Researcher: The target is a phasin domain-containing protein from Halomonadaceae: MSNATLDQATQQFESLFFAPARSYAALSLDYTEKLLAAQFDAVKAYSDVSLSQARAALDIKDAEGLRSYVEGQQKAAQDLSERLKDDAEKVVAMNQEFVQKSQKLAEDNLKAASKSTTKTTAK

The starting design is a 67-residue minibinder: SIEKIKELIKESLEAAEKVSKLYVEVLESLAISPEEGIEKVKEFLEAVKESNEINEELLKEIEKMEN

Folding the sequences together gives this model.
Amino acid sequence: MSNATLDQATQQFESLFFAPARSYAALSLDYTEKLLAAQFDAVKAYSDVSLSQARAALDIKDAEGLRSYVEGQQKAAQDLSERLKDDAEKVVAMNQEFVQKSQKLAEDNLKAASKSTTKTTAK
Amino acid sequence: SIEKIKELIKESLEAAEKVSKLYVEVLESLAISPEEGIEKVKEFLEAVKESNEINEELLKEIEKMEN
């Protein structure tokens, strides 16, 4: 009898506090992992473009080299703009998925807490 | 003139670096909030416009040298 009451209280703490906390932590870690991957890809793209253009500028020795530099600048700006469109859509989608999952998790936890509280008080 | 071209190359490099930096910042801002991301997109687009203007001026200077 006393073990059954302790088990019930333990289950309530698990369902109300520990399981929701673990679920939020898991969701946050998943989002962080995806965001870090996107950030590393973005920094690599920034670095590649910046180094390429700096090297092109160092090699300007005549009108042909100057024209190549300008063409490289125009291509780099276009490439980053195209990448930004795709990468921004991915990051927005990741953020929206995280927000939607967080809201659903919060709603499910409130629903479970309401049912659990009702059971307890009903005696 | 060569001095004008040297100044434009320097400005072009600075504008290109600004564009590349803002590209990363847009993605970081979007991850924080859509509102901050939208403001950074506006900054990125202005930087691209500035870069294009400098590069167009540089093309005009090249054309002057060839004519």

Where do they meet?

Modeller: The binder's two helices lie against a helical, largely hydrophobic surface. On helix 1, Y23 sits among target A42, L80, R83 and L84, while S20 and V24 meet target Y46. Helix 2 places F44 against target S81 and L84, and I62 against target L66 and R67. All structures and binding effects here are computed, not measured.

Researcher: What does L30F do in helix 1?

Modeller: It ranks lower than the start. Binder L30 rests on target A88 and V92, and a rigid phenyl ring may be too bulky there. The mutant cannot be placed reliably, so crowding is only an inference.

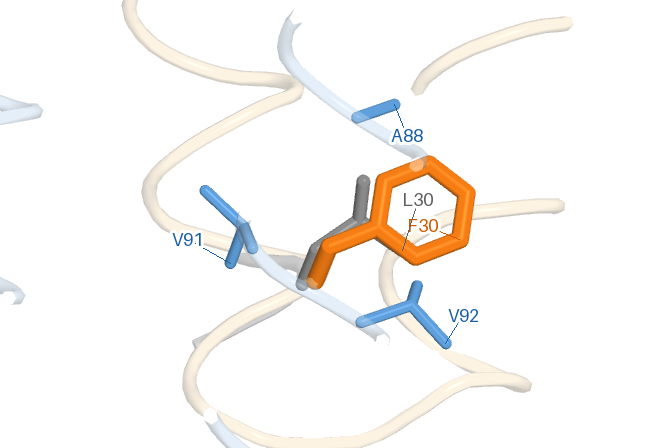
Binder L30F beside target A88, V91 and V92, with the old side chain gray, the new one orange and target residues blue. Each close-up shows one of several predicted models, with close polar atoms joined by dashes; the text counts only contacts that most of the models share.

Researcher: And Y23W, on the same helix?

Modeller: It is far inferior by the score. Besides its packing, the starting tyrosine hydrogen-bonds to target R83 and D87. Tryptophan's larger ring system may not fit that space, though there is no dependable pose to show it.

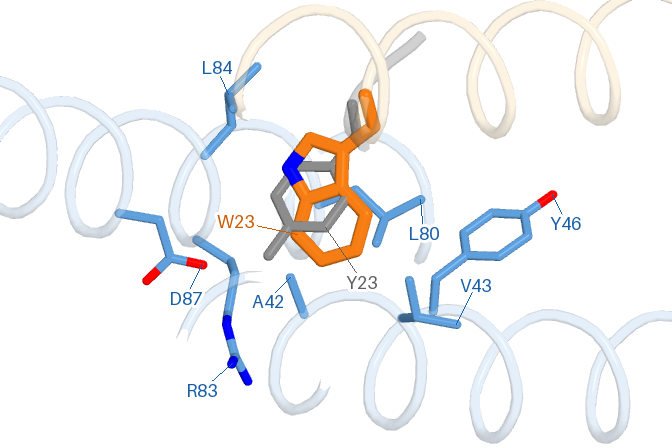
Binder Y23W among target A42, Y46, L80, R83, L84 and D87.

Researcher: What about F44H in helix 2?

Modeller: The modelled interface deteriorates. Phenylalanine touches target S81 and L84, whereas histidine keeps only L84. The smaller, more polar ring probably covers this patch less well in the starting design.

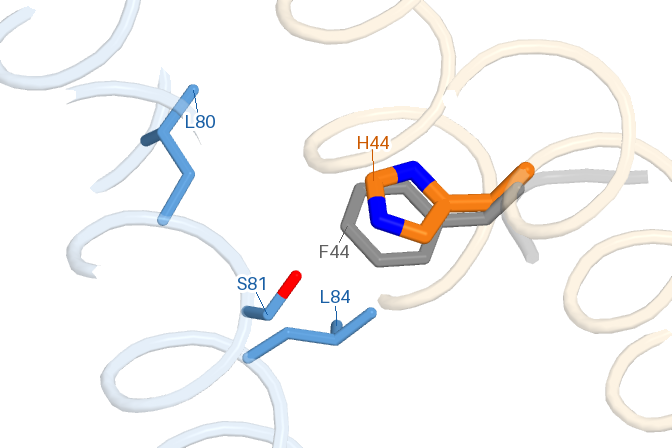
Binder F44H beside target L80, S81 and L84.

Researcher: How does I9A/L13F/E66I fare?

Modeller: It is predicted to bind more weakly, so the start stays. In helix 1, I9 originally contacts target I60 and L66, and L13 contacts target A57 and Y69. In helix 2, E66 forms a salt bridge with target R67. The substitutions shrink one side chain, enlarge another and remove a charge, but the resulting pose is uncertain and their effects cannot be separated.

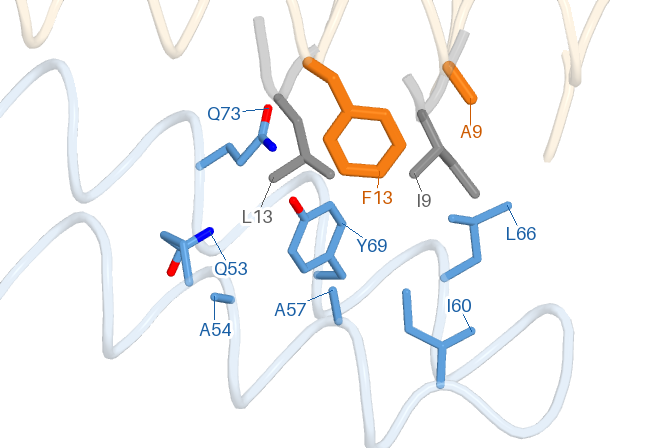
Binder I9A and L13F near target A57, I60, L66 and Y69.

Researcher: And K6I/I9L/S20D, all in helix 1?

Modeller: This mutant ranks higher and becomes the best design so far. Position 6 has no lasting target contact either way, L9 keeps target L66 but loses I60, and D20 lies against target Y46 as serine did. Binder Y23, L27 and L30 gain packing with target Y46, A42 and V91 respectively, while binder I5 and S12 lose target L66 and Y69. The helix may be settling differently, but no single substitution can take the credit.

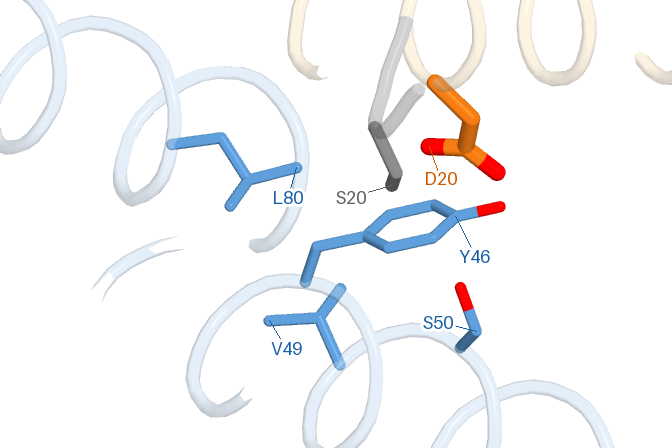
Binder S20D near target Y46, V49, S50 and L80.

Researcher: What happens with V24F, one turn along?

Modeller: The modelled interface improves greatly, and F24 is carried forward. Both side chains touch target Y46, but phenylalanine offers a broader, aromatic surface. Binder D20 also gains a hydrogen bond to that tyrosine, and binder P34 reaches target V92. The ring plausibly helps seat its neighbours as well as itself.

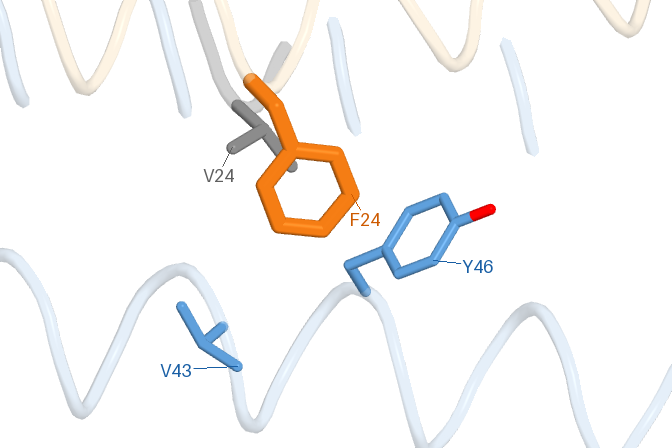
Binder V24F beside target V43 and Y46.

Researcher: What about A31H/P34E/N52Q?

Modeller: It ranks far lower than the best design so far. In helix 1, H31 presses on target L35, which alanine only grazed. In helix 2, E34 gives up proline's packing against target V92 and N95, while Q52 hydrogen-bonds to the backbone of target Q74, already asparagine's partner. Binder Y23 and L27 lose their hydrogen bonds to target A42 and Q39, despite gains nearby. Putting a charge beside a valine may be costly, but that change is not isolated.

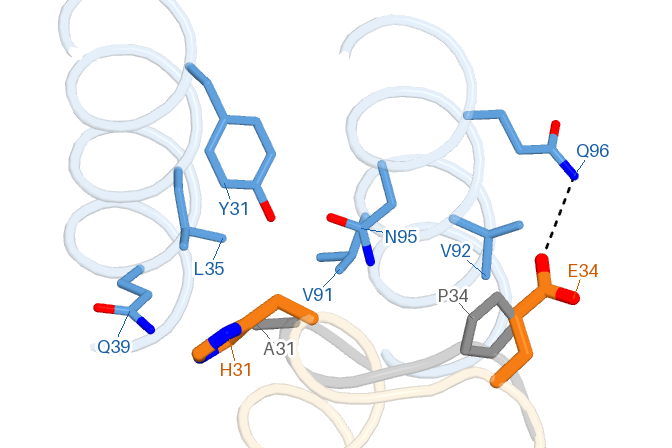
Binder P34E and A31H near target L35, Q39, V92 and N95, with the old binder laid onto the new pose.

Researcher: And V41L in helix 2?

Modeller: It is predicted to bind more tightly and is kept. Valine only skims target L84, K85 and A88, whereas leucine packs against L84 and K85. Binder L27 also gains target L84, although binder I38 loses target V92. Leucine's extra reach probably fills a gap.

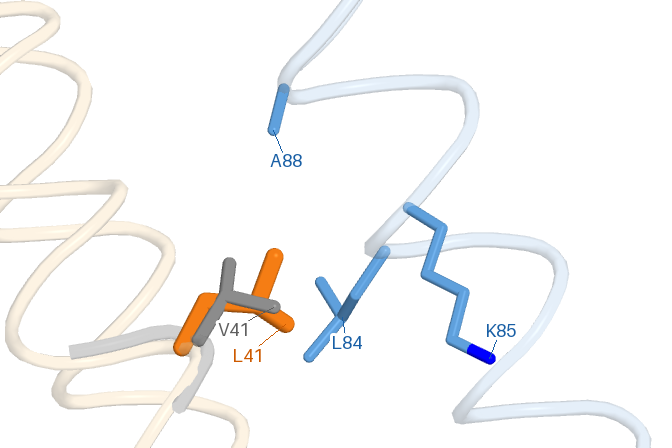
Binder V41L beside target L84, K85 and A88.

Researcher: What does L27N do in helix 1?

Modeller: It is predicted to be tolerated, with no real gain, so leucine stays. Asparagine trades packing on target A42 and L84 for packing on Q39, and hydrogen-bonds to that residue's backbone. Binder A31 also gains target Q39, so the new contacts may offset those lost.

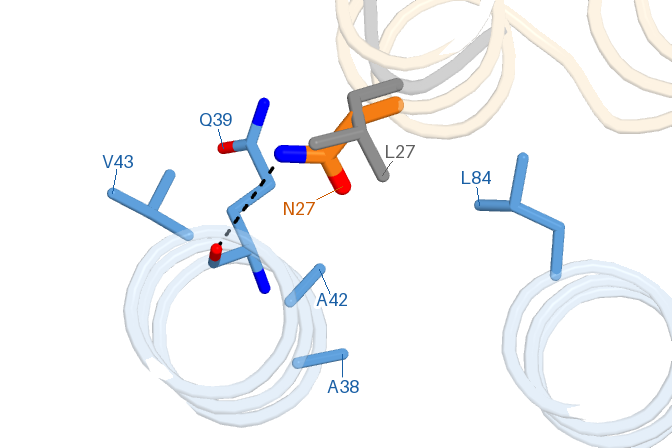
Binder L27N near target Q39, A42 and L84.

Researcher: How about F44H/E56D/E66I, along helix 2?

Modeller: It ranks about the same and is not adopted. H44 keeps target S81 and L84 but loses L80, and D56 preserves the hydrogen bond to target Q74. I66 packs against target A63, E64 and R67 without the salt bridge, which binder E63 takes over. F44H alone ranked lower earlier, so either its companions or the changed background may compensate.

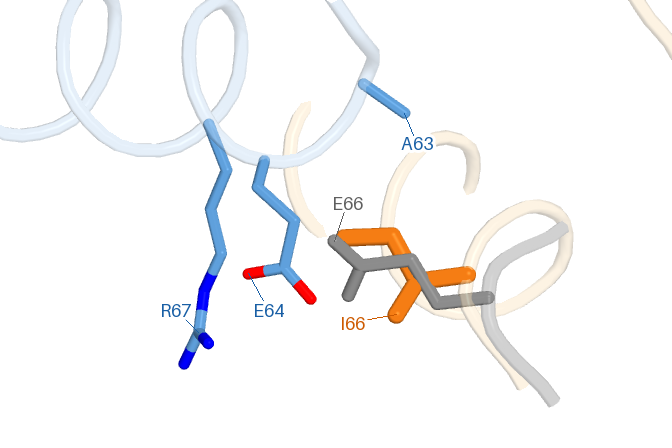
Binder E66I beside target A63, E64 and R67.

Researcher: And L30A/L41E/E66W?

Modeller: That mutant is inferior by the score. A30 keeps target V91 but loses A88, E41 hardly reaches target L84 and loses K85, and W66 keeps target A63 without the salt bridge to R67. Thinner hydrophobic packing on both helices is a plausible cause, though the three substitutions are confounded.

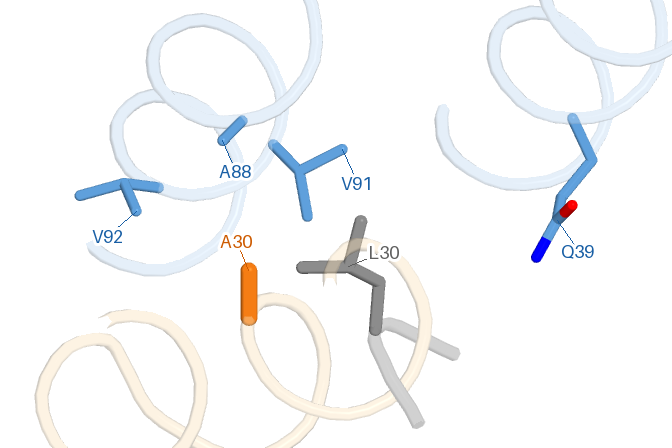
Binder L30A near target A88, V91 and V92.

Researcher: What about V48A, midway along helix 2?

Modeller: The ranking is essentially unchanged, and valine stays. Alanine largely withdraws from target A77, while binder N52 gains packing and a backbone hydrogen bond with target Q74. Either the valine contact matters little or these make up for it.

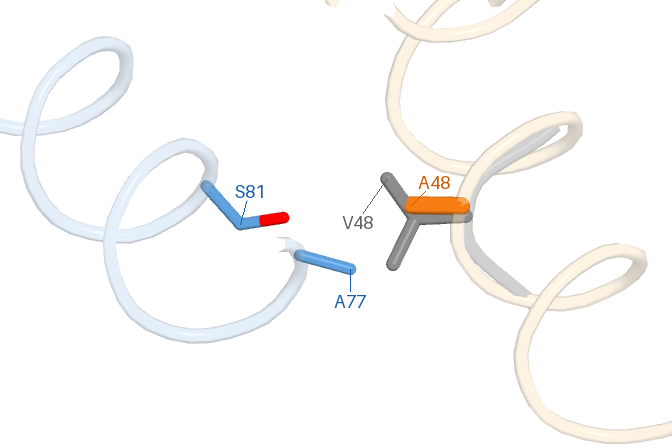
Binder V48A beside target A77 and S81.

Researcher: And E56N, further down that helix?

Modeller: It is about level by the score and is not carried forward. Asparagine hydrogen-bonds to target Q74 as glutamate does, suggesting that this contact needs no negative charge.

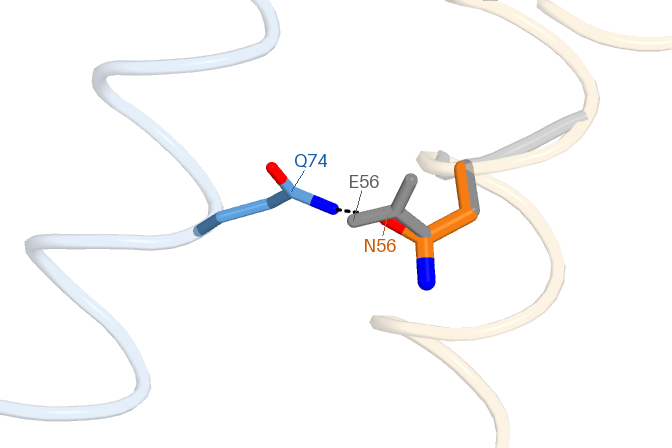
Binder E56N beside target Q74.

Researcher: What does D20L do in helix 1?

Modeller: It is predicted to be severely damaging. Leucine still touches target Y46, but its side chain cannot form aspartate's hydrogen bond. With no other contact changing, the loss of that polar partnership is the likeliest explanation.

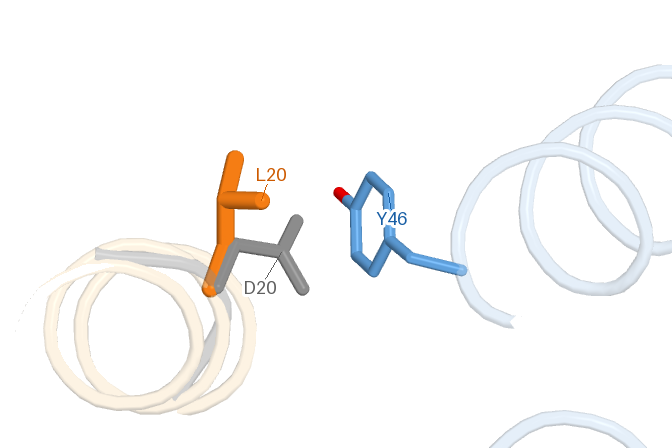
Binder D20L beside target Y46.

Researcher: How does P34F/F44I/E66W fare?

Modeller: It is predicted to bind far more weakly. These helix 2 substitutions replace the proline against target V92 and N95, the ring against target L80, S81 and L84, and the charge paired with target R67. No trustworthy pose emerges, so contacts cannot show which matters most.

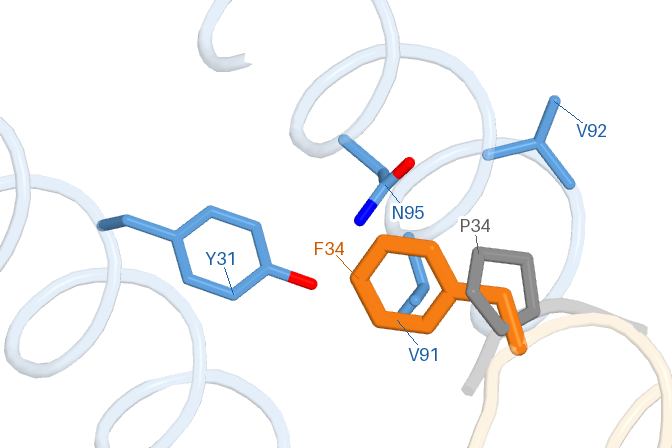
Binder P34F near target Y31, V91, V92 and N95, with the mutant laid onto the earlier design's pose.

Researcher: And D20F/V48I/N67E?

Modeller: The modelled interface deteriorates. F20 touches target Y46 without a hydrogen bond, and binder Y23 and F24 both lose that tyrosine, with Y23 engaging target R83 and D87 instead. I48 still meets target A77, and the binder's terminal residue 67 has no stable contact in either form. Disruption around target Y46 would agree with D20L, although D20F is not tested alone.

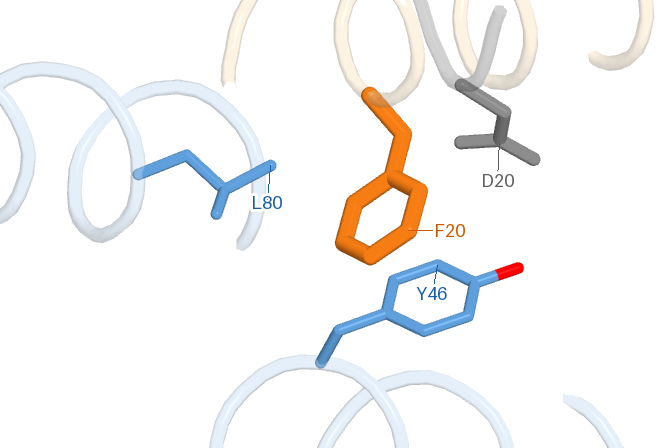
Binder D20F near target Y46 and L80.

Researcher: What about Y23F in helix 1?

Modeller: It is predicted to be tolerated, without an advantage, so tyrosine stays. Phenylalanine loses the hydrogen bond to the backbone of target A42 but retains packing with A42, Y46, L80 and L84. The ring appears to matter more than its hydroxyl.

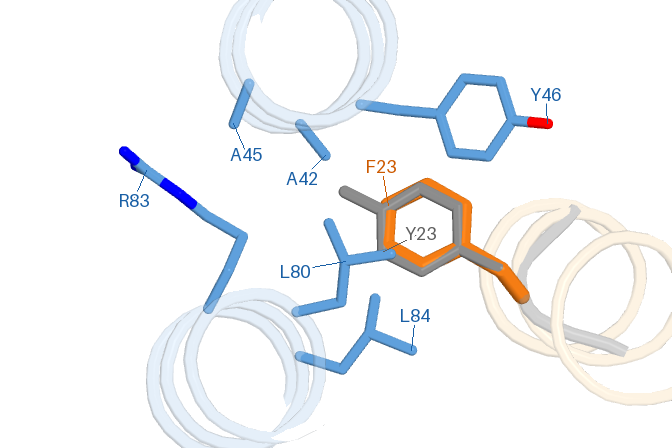
Binder Y23F among target A42, Y46, L80 and L84.

Researcher: And F44M/L45F/L59Q in helix 2?

Modeller: It ranks far lower. M44 keeps target L84 but loses L80 and S81, and F45 contacts target S81 instead of K85. Q59 keeps target V70 but loses R67 and E71, and binder E56 no longer hydrogen-bonds to target Q74. Packing seems to loosen along the helix, with no one substitution clearly responsible.

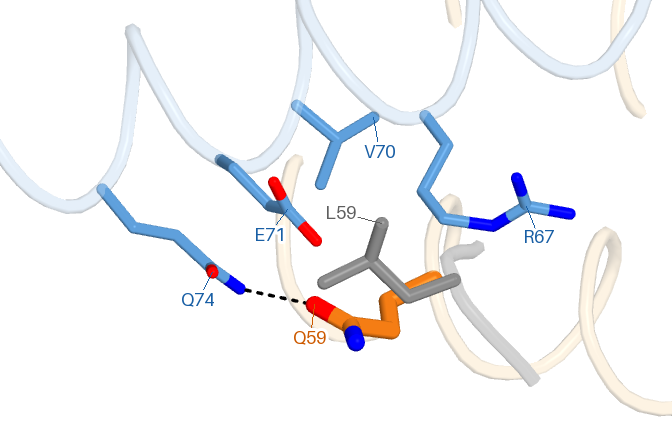
Binder L59Q near target R67, V70, E71 and Q74.

Researcher: Which design is best overall?

Modeller: The one carrying K6I/I9L/S20D/V24F/V41L, which ranks far higher than the start and has a confidently predicted interface: SIEKIIELLKESLEAAEKVDKLYFEVLESLAISPEEGIEKLKEFLEAVKESNEINEELLKEIEKMEN

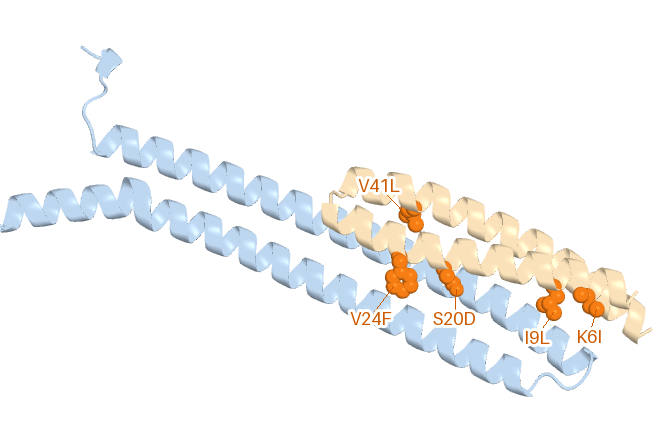
The final complex, with the target pale blue, the binder pale orange and side chains that differ from the start as orange spheres.

Researcher: So what does this target want from a binder?

Modeller: The predictions favor surrounding target Y46 with a hydrogen-bonding aspartate at binder position 20, phenylalanine at 24, and tyrosine or phenylalanine at 23. They also favor hydrophobic cover from target L80 to V91, supplied by leucines at binder positions 30 and 41 and phenylalanine at 44. Binder P34, L59 and I62 extend the interface, though their individual worth is untested.

There is latitude for asparagine at binder positions 27 or 56 and alanine at 48, while histidine at 44 depends on context. The predictions argue against a hydrophobic residue at 20 and, at least in the starting design, against the extra bulk of tryptophan at 23 or phenylalanine at 30.